# Shaping a Helical Minibinder Against a Ricin B Lectin Domain

The surface in question is a patch of strands and loops on a ricin B lectin domain-containing protein from Dikarya. It mixes aromatic rings with charged and polar groups, and the binder offered to it is a helical protein of 64 residues.

Target sequence: MAPMYLYGSTLPQPGKSYAIHEYSVYEDFQGQKGSSNALTVSNTDVMIQKWEWQPTQEWECVEKDGWLGFICRASTAGKRGAYLGYNAKEYLVCTAQYQDKWEHFLVEGVDGGNQGYWLKMRKEDHLAFVGIVEHHWTKMLRDPTTKWGFTEWT

Starting binder: SAEELLEEFEELGLADDFSDAYDDLLEQYEEYVSENLSEDFDEEDYADAVAHAESILDRYYAQQ

Structures and binding effects here are model predictions, so experiments might show something different. Each candidate is built on the incumbent, the best design so far, and is compared with it.

## The loop before helix 2 and the face of helix 3

The first candidate is Asp17Ile/Phe18Pro/Asp20Asn, covering two binder loop positions and one early in helix 2. The starting design has no reliable placement on the target, so the old residues have no known partners. With these mutations installed, the design is predicted to be an inferior binder. Its placement is also uncertain, and no single mutation can be blamed.

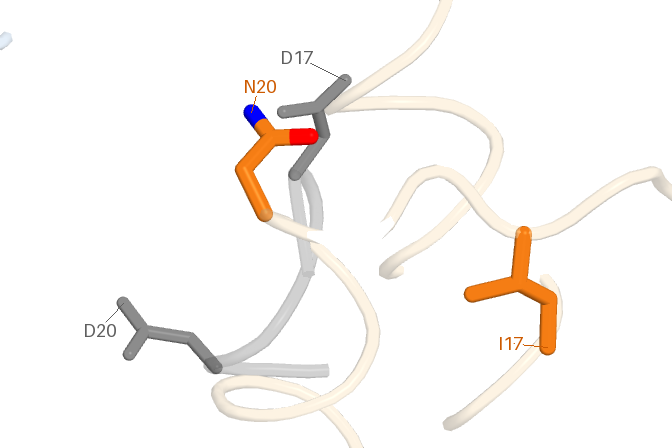
Asp20Asn and Asp17Ile, with the old binder laid onto the new pose and no target residue near enough to draw; close-ups show old side chains in gray, new ones in orange and target residues in blue. Throughout, dashed lines are the polar contacts of just the one model drawn; the description keeps to bonds found in a majority of the models.

Ile56Tyr exchanges a branched hydrocarbon in helix 3, likewise without known partners, for a larger aromatic ring. With tyrosine present, the binder's hold is expected to loosen. No dependable pose emerges, so contacts cannot explain the loss.

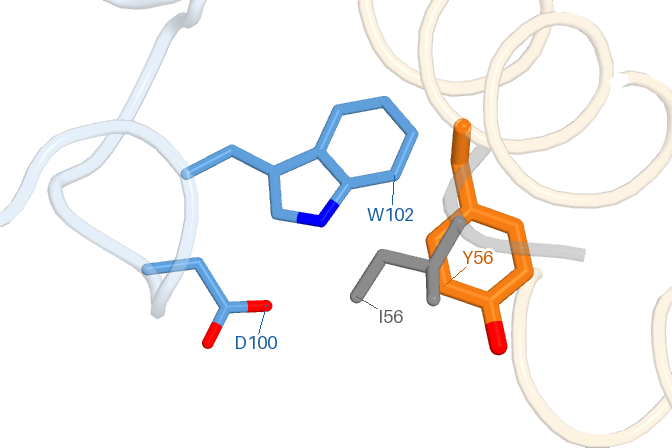
Ile56Tyr, with target Asp100 and Trp102.

Asp17Glu/Ile56Leu/Arg59Met lengthens the loop's acid, shifts a branch point and removes a positive charge from helix 3. The old residues again have no assignable contacts. Following these mutations, predicted binding is reduced. The complex remains unsettled, and the starting design stays the incumbent.

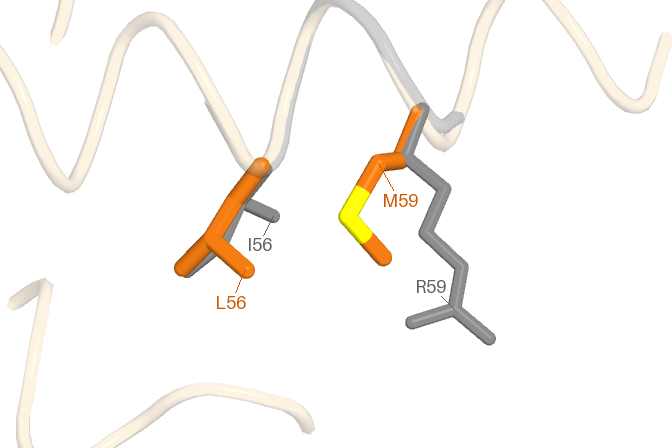
Arg59Met and Ile56Leu, with the old binder laid onto the new pose and no target residue close enough to draw.

## The start of helix 2 and its neighbors

Asp20Ala trims an acid with no established partner to a methyl group. Relative to the incumbent, it makes the predicted interaction stronger, and it is carried forward. A well-defined pose appears, with binder Ala20 resting against target Tyr98 and hydrogen bonding through its backbone to target Asp100. The first turn of a helix has free backbone NH groups that suit a carboxylate, and removing the binder's own negative charge probably lets Asp100 approach them.

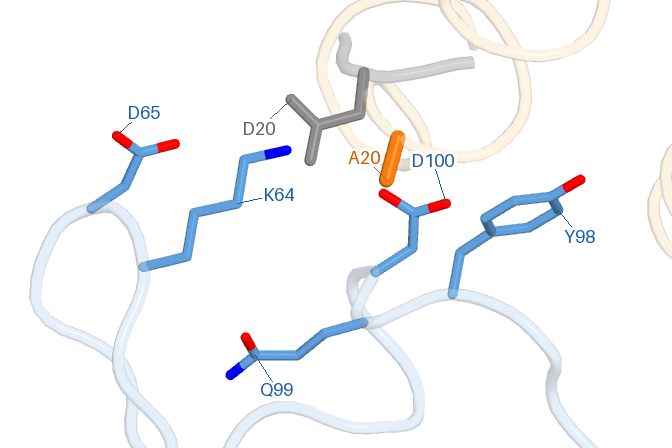
Asp20Ala, with target Lys64, Asp65, Tyr98, Gln99 and Asp100.

Asp17Glu now comes alone. Binder Asp17 lies against target Lys101, shares a backbone-to-backbone hydrogen bond with it, and forms salt bridges to both Lys101 and Arg122. With glutamate installed, the design is predicted to be a far poorer binder, and its placement becomes unreliable. Since the charge is unchanged, the likely problem is reach: an extra methylene may prevent the salt bridges and backbone pairing from forming together.

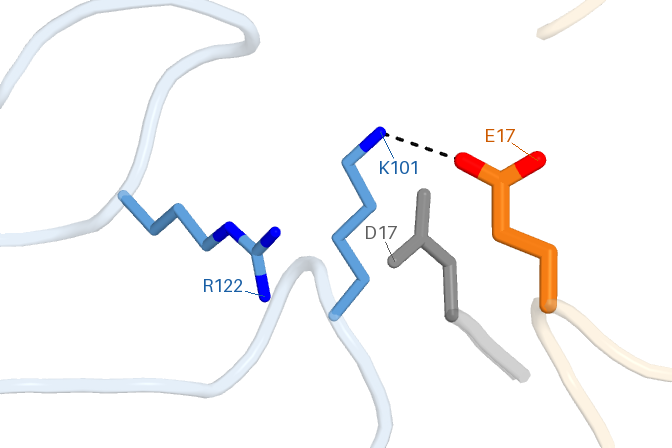
Asp17Glu, with target Lys101 and Arg122.

Asp24Ala/Arg59Lys alters two helices. Binder Asp24 touches and hydrogen bonds to target Tyr98. Binder Arg59 hydrogen bonds to the backbone of target Tyr86 and Asn87, and lies against those residues, Ala88 and Trp102. With both mutations present, the modelled hold loosens sharply, leaving no trustworthy pose. Alanine lacks a hydrogen-bonding side chain and lysine offers fewer donors than arginine, so either could contribute.

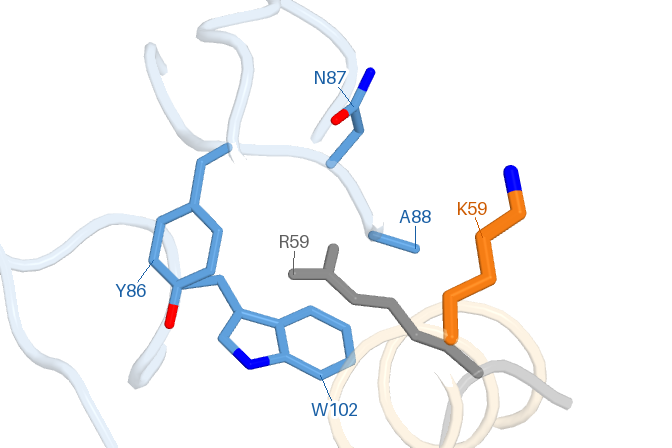
Arg59Lys, with the variant laid onto the earlier design's pose, beside target Tyr86, Asn87, Ala88 and Trp102.

Ser19Lys replaces a binder residue at the start of helix 2 whose backbone hydrogen bonds to target Asp100. Following the mutation, predicted binding is reduced, and the pose becomes doubtful. A lysine near Asp100 looks attractive, but target Lys64 is also close and may repel it. Serine is also good at capping the start of a helix, a role lysine fills poorly.

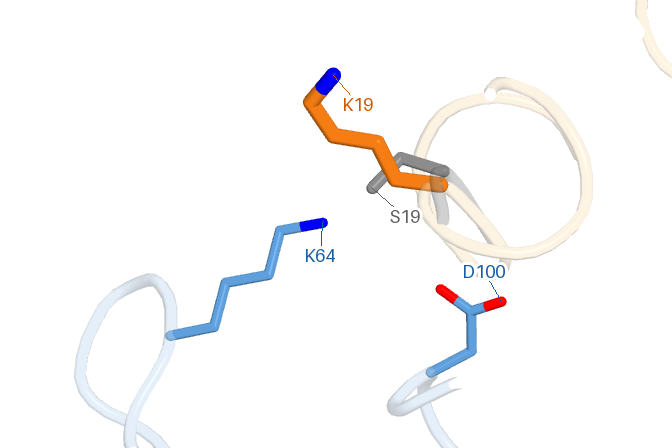
Ser19Lys, with the variant laid onto the earlier design's pose, beside target Lys64 and Asp100.

## Around the target's Tyr98 loop

Glu44Asp/His52Tyr changes two positions in helix 3. Binder Glu44 only grazes target Lys79, while His52 sits against target Tyr98. Relative to the incumbent, the pair makes the computed interaction stronger, and both mutations are kept.

Asp44 has no lasting target contact, but Tyr52 spreads across target Ala96, Gln97 and Tyr98 and hydrogen bonds to the Gln97 backbone. Elsewhere, binder Arg59 stops packing against Tyr86. The longer ring and its hydroxyl offer a plausible explanation for the gain, although neither mutation is tested alone.

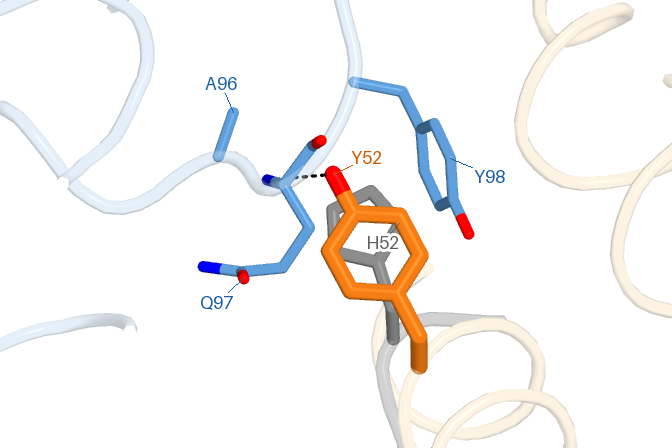
His52Tyr, with target Ala96, Gln97 and Tyr98.

Asp24Asn/Tyr52Met changes two binder residues that touch target Tyr98: Asp24, which hydrogen bonds to it, and Tyr52, which also reaches Ala96 and Gln97. With these installed, the design is predicted to be a much inferior binder and has no settled placement. Asparagine is a weaker acceptor than aspartate, and methionine has neither ring nor hydroxyl. Their separate effects are unknown.

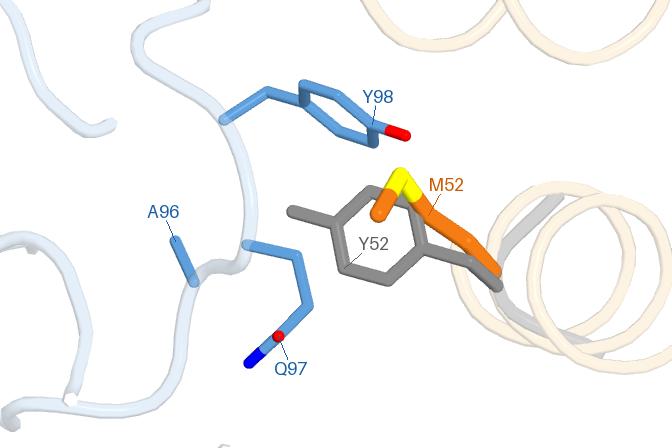
Tyr52Met, with the variant laid onto the earlier design's pose, beside target Ala96, Gln97 and Tyr98.

Phe18Tyr adds a hydroxyl to the binder loop's ring, which nestles against target Asp100, Lys101 and Trp102. With that hydroxyl present, the hold is expected to loosen greatly, and the pose is no longer dependable. The ring may fit too snugly to accept another atom, or the hydroxyl may be buried without a partner.

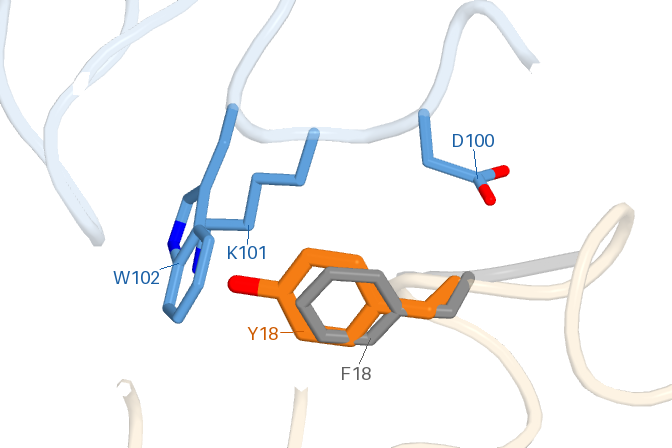
Phe18Tyr, with target Asp100, Lys101 and Trp102.

## Along helices 2 and 3 and back to the loop

Gln28Met makes a helix 2 position less polar, at a spot with no persistent target contact. Following the mutation, predicted binding is enhanced, and this candidate becomes the incumbent. Met28 also stays clear of the target, but binder Ala21 now touches target Tyr98. The effect may be indirect, through the way helix 2 settles; the contacts do not establish a cause.

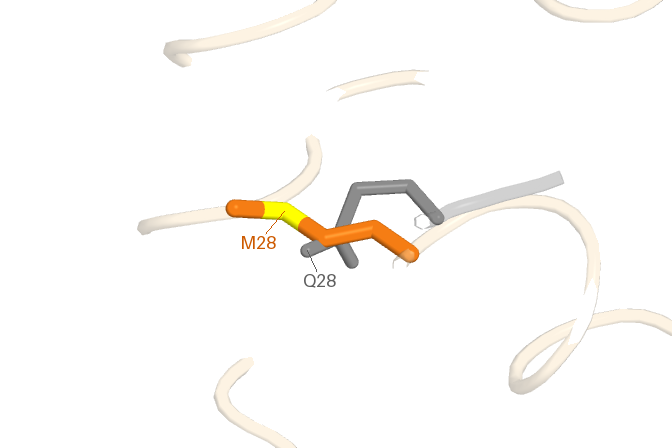
Gln28Met, with no target residue close enough to draw.

Arg59Lys returns on its own. Binder Arg59 hydrogen bonds to the backbone of target Tyr86 and Asn87 and packs against Asn87, Ala88 and Trp102. Relative to the incumbent, lysine makes the predicted interaction weaker. Lys59 keeps only the Trp102 contact, although binder Gln63 now meets Ala88. Positive charge alone seems insufficient, probably because arginine's flat guanidinium group can donate hydrogen bonds to both backbone sites while packing.

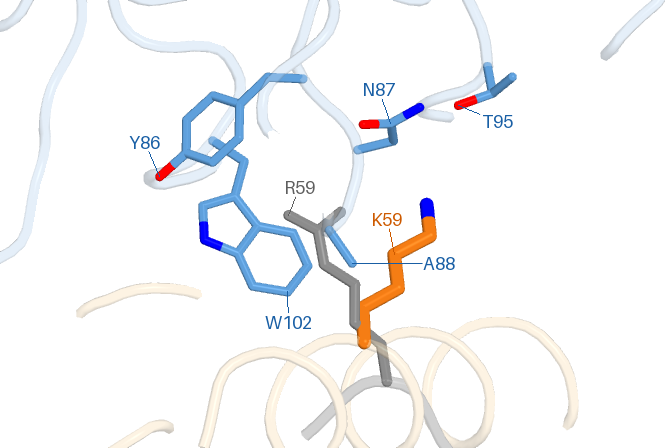
Arg59Lys, with target Tyr86, Asn87, Ala88, Thr95 and Trp102.

Ala21Ile/Asn36Asp/Asp48Ala spans helix 2, the following loop and helix 3. Binder Ala21 touches target Tyr98 and hydrogen bonds through its backbone to Asp100, while the other two have no regular target partners. With all three installed, the design is predicted to be a superior binder and takes over as incumbent.

Ile21 keeps the same partners, Asp36 and Ala48 stay out of contact, and binder Asp17 loses its salt bridge to Lys101. Isoleucine may cover Tyr98 better, and alanine may steady helix 3, but the credit belongs to the set.

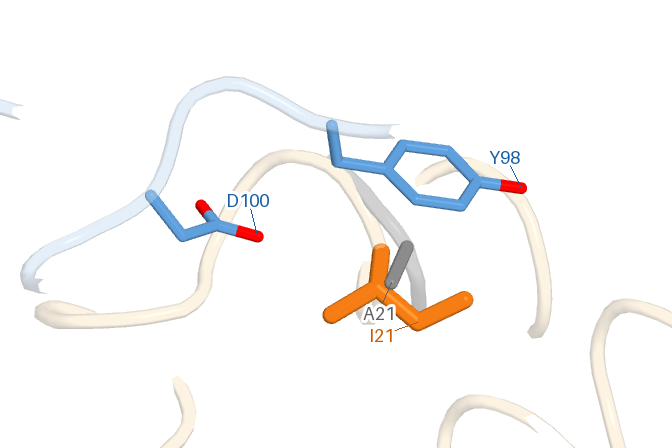
Ala21Ile, with target Tyr98 and Asp100.

Phe18Tyr/Tyr52Trp enlarges two binder rings. Phe18 lies against target Asp100, Lys101 and Trp102, while Tyr52 contacts Gln97 and Tyr98 and hydrogen bonds to the Gln97 backbone. With both mutations present, the modelled hold loosens markedly, and no credible pose remains. Phe18Tyr was already very costly alone, so this says little about tryptophan at position 52.

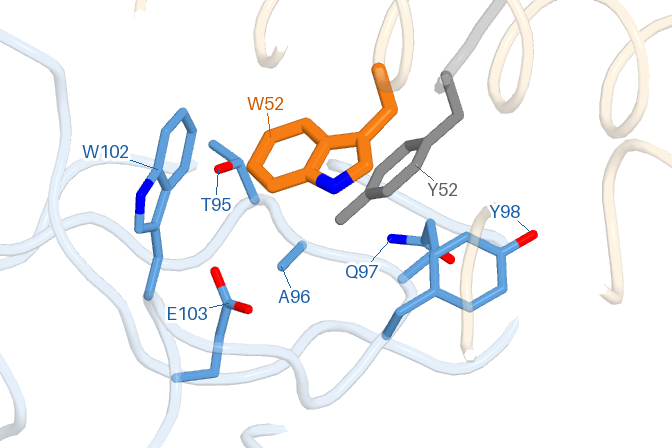
Tyr52Trp, with target Thr95, Ala96, Gln97, Tyr98, Trp102 and Glu103.

Asp17Tyr/Ala20Ser/Arg59Gln alters three binder contact points. Asp17 pairs with the target's Lys101 backbone and forms a salt bridge to Arg122, Ala20 meets Tyr98 and Asp100, and Arg59 engages Tyr86, Asn87, Ala88 and Trp102. Following these mutations, predicted binding is greatly reduced and the placement is uncertain. Losing both the salt bridge and the guanidinium group could account for this, and the serine cannot be judged separately.

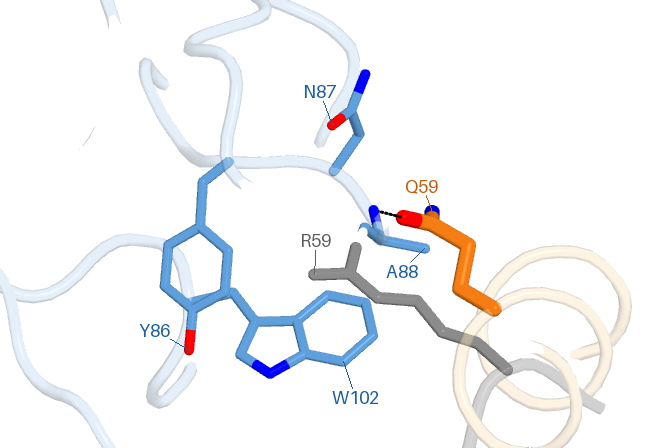
Arg59Gln, with target Tyr86, Asn87, Ala88 and Trp102.

Arg59Val puts a short hydrophobic side chain where binder Arg59 bonds to the target's Tyr86 and Asn87 backbone and packs against Asn87, Ala88 and Trp102. Relative to the incumbent, it makes the computed interaction far weaker.

Val59 still touches Ala88 and Trp102, but the hydrogen bonds are gone. Binder Tyr52 also loses its packing and hydrogen bond with Gln97, though Asp17 regains its Lys101 salt bridge. As with lysine, the missing backbone bonds are the likely cost, and here helix 3 may shift as well.

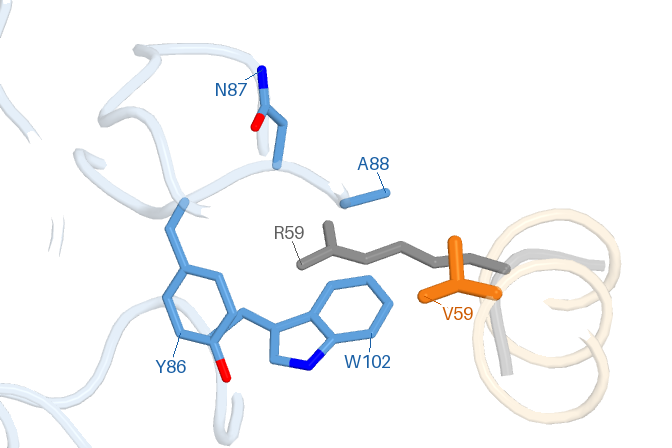
Arg59Val, with target Tyr86, Asn87, Ala88 and Trp102.

## What this target wants from a binder

The best design carries Asp20Ala/Ala21Ile/Gln28Met/Asn36Asp/Glu44Asp/Asp48Ala/His52Tyr. It is predicted to bind far better than the starting design, with a well-defined interface.

Final binder: SAEELLEEFEELGLADDFSAIYDDLLEMYEEYVSEDLSEDFDEDDYAAAVAYAESILDRYYAQQ

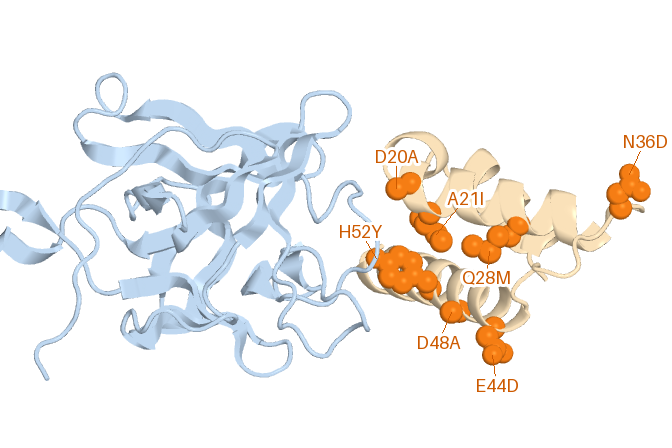
The whole final complex, with the target in pale blue, the binder in pale orange and side chains that differ from the start as orange spheres.

The predictions favor a binder that presents the start of helix 2 to target Asp100, which bonds to the backbone of binder residues 19, 20 and 21. Serine suits position 19, where it also hydrogen bonds to target Lys64, and small, uncharged alanine suits position 20. In the preceding loop, the preferred residues are a short acid at 17, facing target Arg122, and phenylalanine at 18.

Target Tyr98 is best served in these models by binder Ala20, Ile21, the hydrogen-bonding Asp24 and the aromatic Tyr52, which also bonds to the Gln97 backbone. Support for the residues at 21, 24 and 52 comes only from combined mutations. Target Trp102 is covered by binder Phe18, Ile56 and Arg59, with the arginine also reaching the backbone of Tyr86 and Asn87. Methionine at 28 is favored without touching the target.

The predictions argue against an acid at 20, lysine at 19, tyrosine at 56, and lysine or valine at 59. They also warn against trusting conservative substitutions: one extra methylene on Asp17 or one hydroxyl on Phe18 is enough for a large loss in predicted binding.